# Mutating a minibinder against an Actinomycetota methyltransferase domain

The target was a methyltransferase domain-containing protein from Actinomycetota: MSVPLQGAAGSQSCPPDWLALREPADSDARSTALAEALSDALPPGPLLVRDLGCGTGSMARWLAPRLAAPPGDRPGRPDQPSRPDQHWMLHDRDADLLRHAVAGLPDGVTGAAAPGDLTALDAAALAGTSLVTASALLDMLTAEEIDRLAEACTRAGVPALLTLSVSGRVCFDPPDPLDGEFAAAFDDHQRRETGGRRLLGPDAATVAAEALRRRGALVRTADAPWRLGPDRPDLLREWLAGWLDAACAQRPELHAAAGPYRDRRHREIAAGALAVTVGHTDLLALPG

The starting design was a 63-residue minibinder: MLEVEVVRIEGSRVFFWLGGDLYVYKLTPKHLEIYRRLGEERFRKVIKRYLNRRMSVVAEIRE

All structures and binding outcomes here were predicted by computation, and none was measured in an experiment.

The site lay along the edge of a target β-sheet. The binder's third strand paired with the target strand running from Gly108 to Ala112, through backbone hydrogen bonds from Val24 and Lys26. On one side, the binder's Arg13 and Val24 met a target helix at Ala103 and Val102. On the other, the binder's second helix lay across the target's Asp85, His87 and Thr110 and reached the loop residues Pro46 and Gly128. Each step was built on, and compared with, the incumbent, meaning the best design up to that point.

## Step 1: R54Y

Arg54, in the binder's second helix, lay against the target's Asp85, His87 and Thr110 and formed a salt bridge with Asp85. The prediction flagged R54Y as a possible affinity loss, and the starting design stayed.

Tyrosine covered the same residues and kept the hydrogen bonds to the target backbone at Gln86 and Gly108, but the salt bridge was gone. My reading is that it kept the bulk of arginine while offering Asp85 no polar partner.

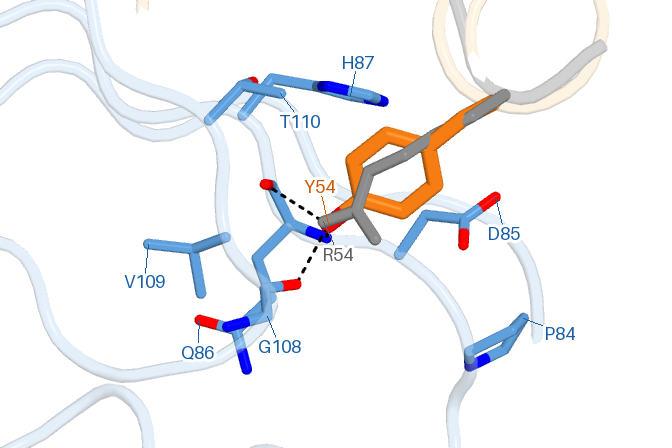
R54Y beside the target's Asp85, His87 and Thr110, with the old side chain in gray, the new one in orange and target residues in blue. These views use one predicted model apiece and draw its polar contacts as dashes; the text counts only contacts that most of the models share.

## Step 2: V24F and V57L

The binder's Val24 sat against the target's Val102 and Leu105 while its backbone paired with Gly111, and binder Val57 touched target Pro46. I'd call this pair a heavy loser for predicted binding, and it was dropped.

The variant could not be placed reliably on the target, so there were no new contacts to read. A phenyl ring at 24 may have been too large to let the strands pair, but neither mutation was tested alone.

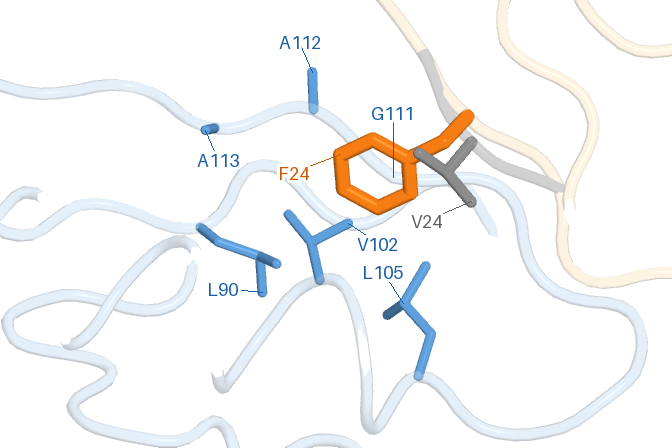
V24F with the target's Val102, Leu105 and Gly111.

## Step 3: K26H

The binder's Lys26 ran along the target loop of Leu105, Pro106 and Asp107, ending in a salt bridge to the aspartate. The verdict on K26H was reduced predicted binding, so lysine stayed.

Histidine preserved the loop contacts and backbone pairing but lost the salt bridge, and binder Val24 no longer touched target Leu105. A shorter, mostly neutral side chain was probably a poor partner for the acidic Asp107.

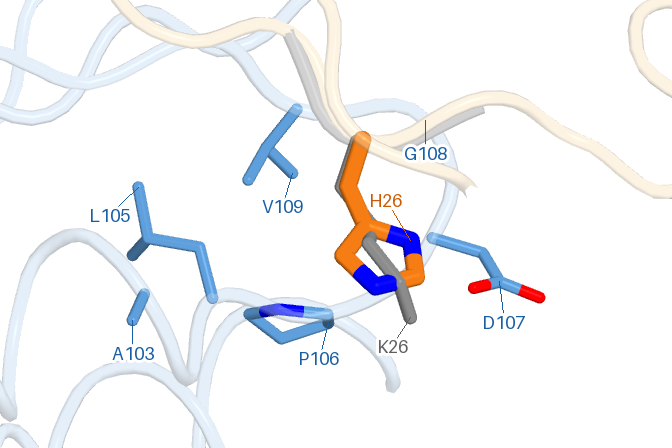
K26H next to the target's Leu105, Pro106 and Asp107.

## Step 4: L22Y

Leu22, on the binder's third strand, only grazed the target's Ala112. L22Y drew a flag for a possible loss of computed affinity and was set aside.

Tyrosine made only glancing contact with the target's Gly111 and Ala112. So small a change in contacts did not explain the loss.

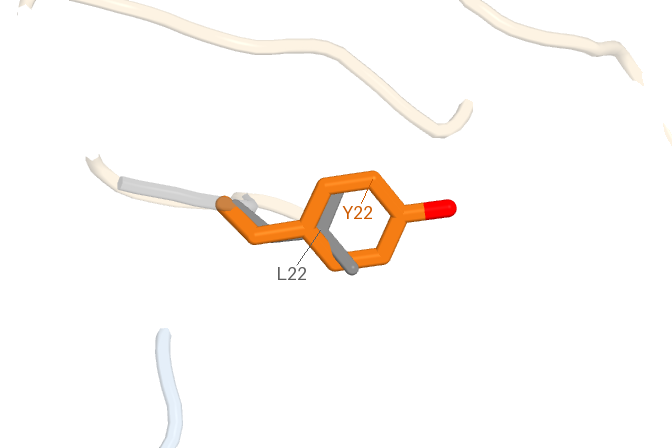
L22Y on the binder, with no target residue near enough to be drawn.

## Step 5: R54S

The incumbent still had Arg54, stretched over the target's His87 and Thr110 and salt-bridged to Asp85. I'd call R54S a big winner for predicted binding, and this variant became the incumbent.

Serine hydrogen-bonded to target Asp85, and its backbone kept the bond to His87. Nearby, binder Tyr50 gained a hydrogen bond to Asp85, and binder Met55 came into contact with His87. The salt bridge was evidently dispensable. A small polar residue probably let the helix settle against the target while still satisfying the aspartate, which the bulky tyrosine at 54 had not done.

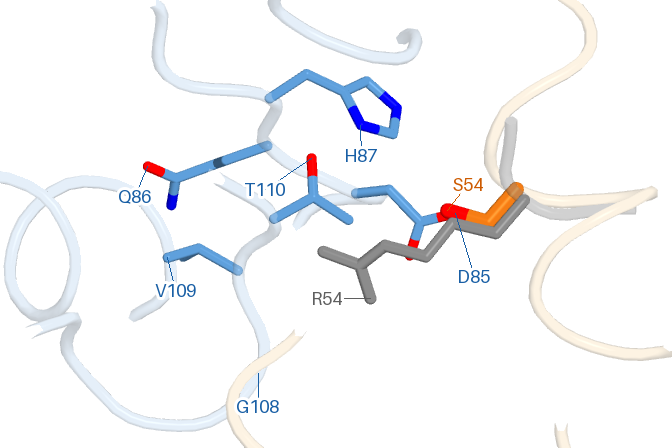
R54S with the target's Asp85, Gln86 and His87.

## Step 6: Y23R

Tyr23, on the binder's pairing strand, rested against the target's Ala112. The verdict on Y23R was weaker modelled binding, and the incumbent held.

Arginine merely brushed the target's Met89, Gly111 and Ala112. This largely nonpolar patch offered no counter-charge, and likely suited an aromatic ring better than a flexible cation.

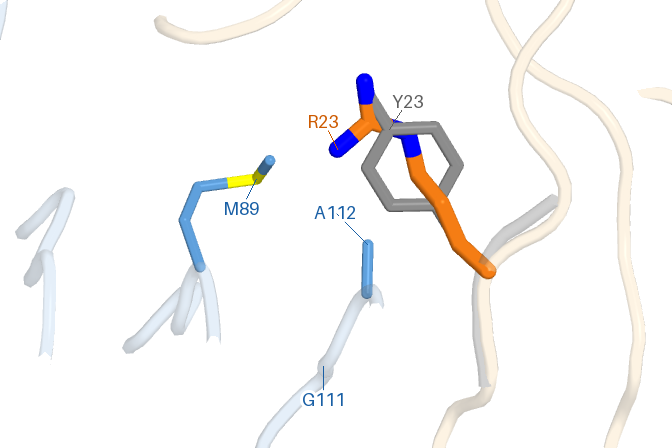
Y23R near the target's Met89, Gly111 and Ala112.

## Step 7: K26L and V57Y

The binder's Lys26 supplied the salt bridge to target Asp107, while its Val57 leaned on target Pro46. The pair was flagged for a possible drop in predicted affinity, and neither mutation was kept.

Leucine still followed the target loop but could not form the salt bridge. Tyr57 stayed on Pro46 and added a hydrogen bond to the backbone of target Gly128. Elsewhere, binder Val24 lost target Leu105, and binder Tyr50 lost its bond to target Asp85. Given K26H, I suspected the missing charge, though this step alone could not separate the mutations.

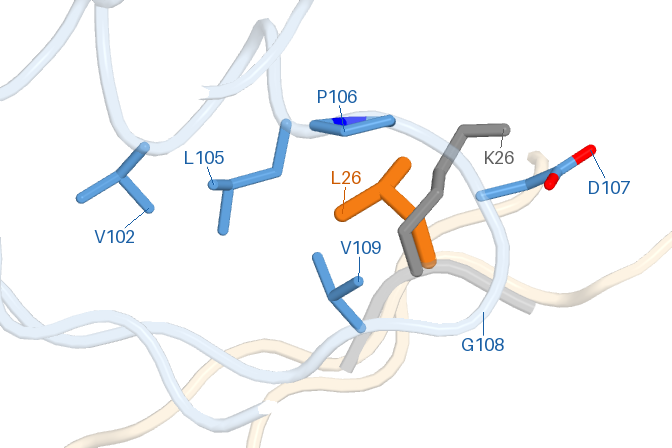
K26L with the target's Leu105, Pro106 and Asp107.

## Step 8: Y50G

Tyr50, in the binder's second helix, had been hydrogen-bonded to the target's Asp85 since Ser54 came in. I'd call Y50G a loser for computed binding, so tyrosine remained.

Glycine made no lasting contact with the target. The missing hydrogen bond was a plausible cause, although glycine also tends to destabilize helices, and both effects may have contributed.

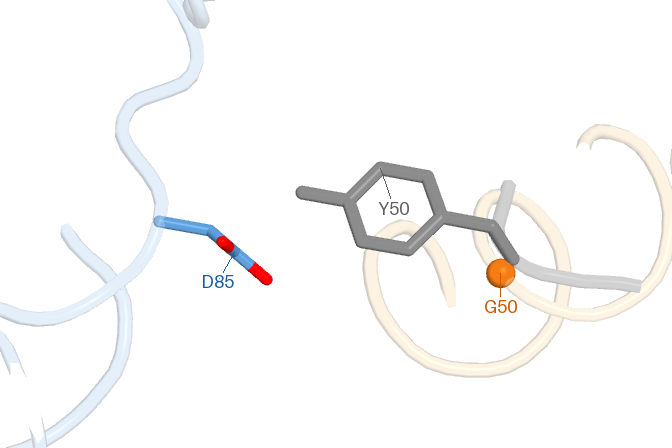
Y50G and the target's Asp85.

## Step 9: K26L

Here the binder's Lys26, which lay along the target's Leu105 and Pro106 and paired with Asp107, was mutated by itself. The verdict on K26L was sharply reduced predicted binding, and the incumbent was unchanged.

As with histidine, the backbone pairing survived, while the salt bridge and the contact between binder Val24 and target Leu105 disappeared. Nonpolar contact with this loop apparently could not replace the charge. Leucine alone fared worse than it had alongside V57Y, which suggests that Tyr57 had offset part of the damage.

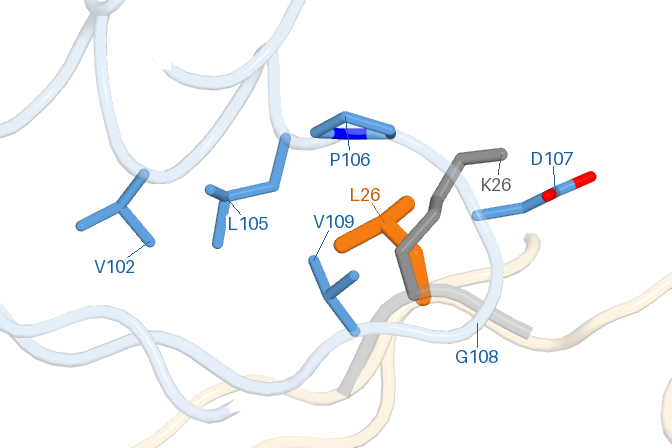
K26L alongside the target's Leu105 through Val109.

## Step 10: Y23W

The binder's Tyr23 had only the target's Ala112 as a firm neighbor. The flag on Y23W was a possible gain in predicted affinity, and Trp23 joined Ser54 in the incumbent.

The indole kept Ala112 and spread over the target's His87, Met89, Thr110 and Gly111, spanning neighboring strands. A broader ring presumably buried more of the sheet face, consistent with the poor showing of arginine, which had hardly engaged it.

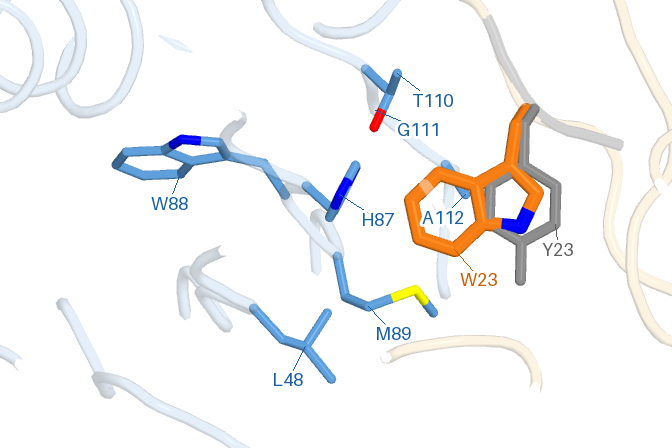
Y23W with the target's His87, Met89, Thr110, Gly111 and Ala112.

## Step 11: Y25R

The binder's Tyr25 lay over the target's edge strand at Gly108, Val109 and Thr110. I'd call Y25R a loser for modelled binding, and it was not carried forward.

Arginine formed a salt bridge with target Asp85 and a hydrogen bond to the backbone of Gly108, keeping Thr110 but losing Val109. Binder Tyr50 also gained close contact with Asp85, and binder Ser54 a hydrogen bond to target His87. The added contacts did not account for the result. Perhaps exposed polar bonds, which compete with water, were worth less than a ring covering the strand.

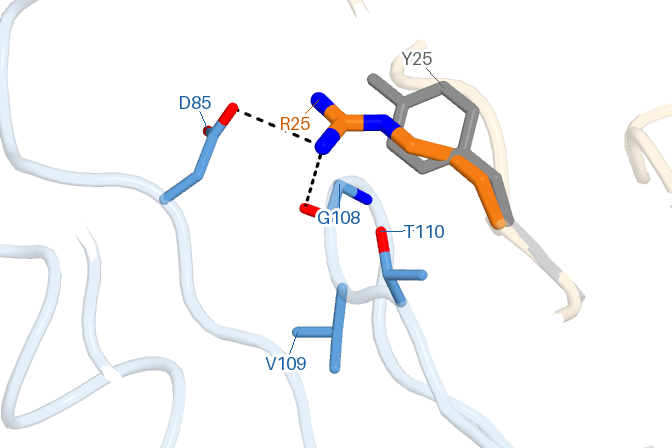
Y25R among the target's Asp85, Gly108, Val109 and Thr110.

## Step 12: F16W and V57W

Phe16, on the binder's second strand, touched target Thr110, and binder Val57 touched target Pro46. The verdict on the two tryptophans was greatly reduced computed binding, and both were discarded.

Trp16 still met Thr110, while Trp57 extended from Pro46 to the target's Leu47, Leu48 and His87. Binder Lys26 lost its contact with target Leu105. The added bulk may have shifted the binder, but I could not assign the loss to either mutation, particularly as a tyrosine at 57 had seemed tolerable.

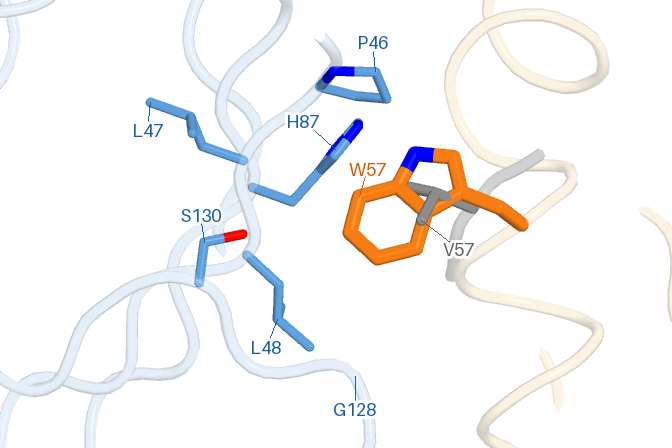
V57W with the target's Pro46, Leu47, Leu48 and His87.

## Step 13: L32R

Leu32, in the binder's first helix, had no consistent contact with the target. L32R was flagged as possibly making no difference to predicted affinity, so leucine stayed.

Arginine reached the target's Asp107 and formed a salt bridge. That aspartate already had binder Lys26 as a partner, so another positive charge may have had little to add.

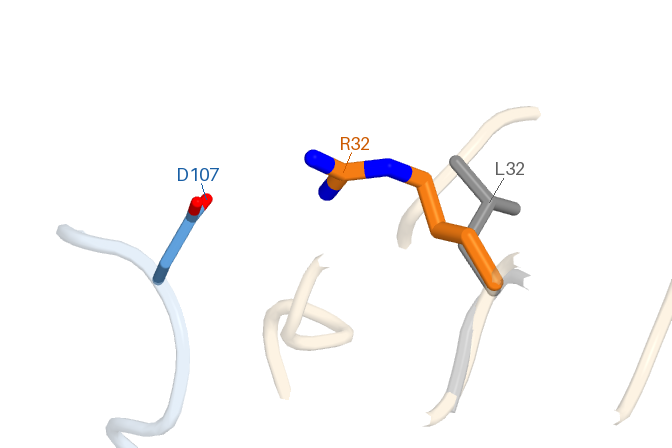
L32R and the target's Asp107.

## Step 14: V7E and R62M

Neither Val7, on the binder's first strand, nor Arg62, near the end of its second helix, engaged the target persistently. I'd call the pair a winner for predicted binding, and both mutations entered the incumbent.

Glu7 likewise made no stable contact, and Met62 lightly brushed the target's Leu48, Arg50 and Met89. Removing a positive charge near target Arg50 may have eased repulsion, but the contacts were too slight to settle the matter, and neither mutation was isolated.

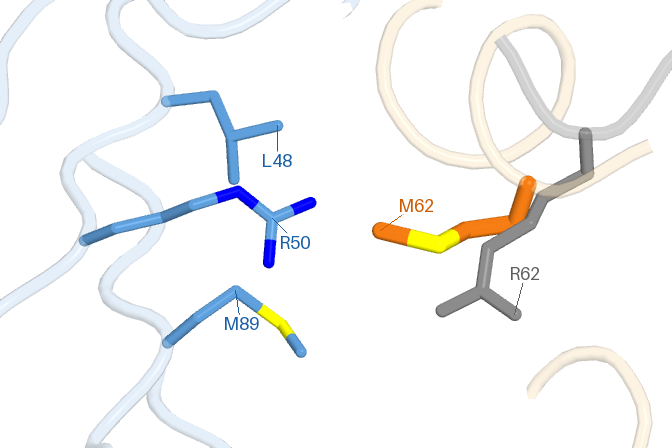
R62M near the target's Leu48, Arg50 and Met89.

## The final design

The best design overall carried V7E, Y23W, R54S and R62M: MLEVEVERIEGSRVFFWLGGDLWVYKLTPKHLEIYRRLGEERFRKVIKRYLNRSMSVVAEIME

It was predicted to bind far better than the starting design, with a confidently modelled interface.

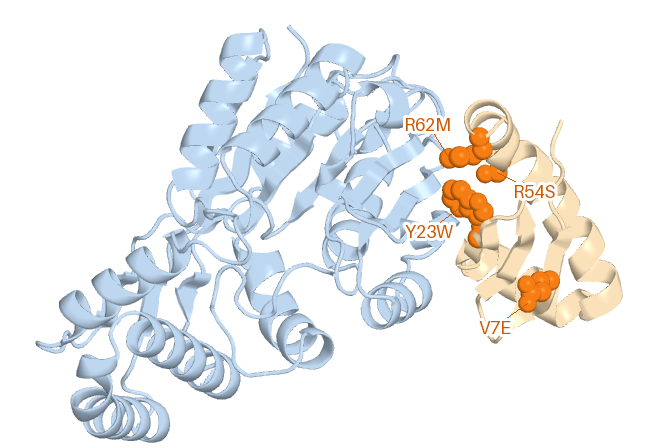
The whole final complex, with the target in pale blue, the binder in pale orange and the side chains changed by V7E, Y23W, R54S and R62M as orange spheres.

## What this target wants from a binder

The predictions favored a binder strand paired with the target's Gly108 to Ala112 edge. Along it, they preferred a broad aromatic at 23 over the target's His87 and Met89, tyrosine at 25 covering the edge strand, and lysine at 26 for target Asp107. Valine remained at 24, against the target's Val102 and Leu105, though its only alternative was tried in a pair.

On the binder's second helix, the predictions favored a small polar serine at 54 and tyrosine at 50, both hydrogen-bonded to target Asp85. Nonpolar residues at 55, 57, 58 and 61 completed that face, and Glu7 and Met62 were favored together.

They disfavored removing the charge at 26, putting arginine in place of the aromatics at 23 or 25, tyrosine at 22 or 54, glycine at 50, and the paired enlargements of 57 with 16 or 24. New salt bridges from 25 or 32 brought no predicted benefit, and the largest predicted gain came from making the side chain at 54 smaller.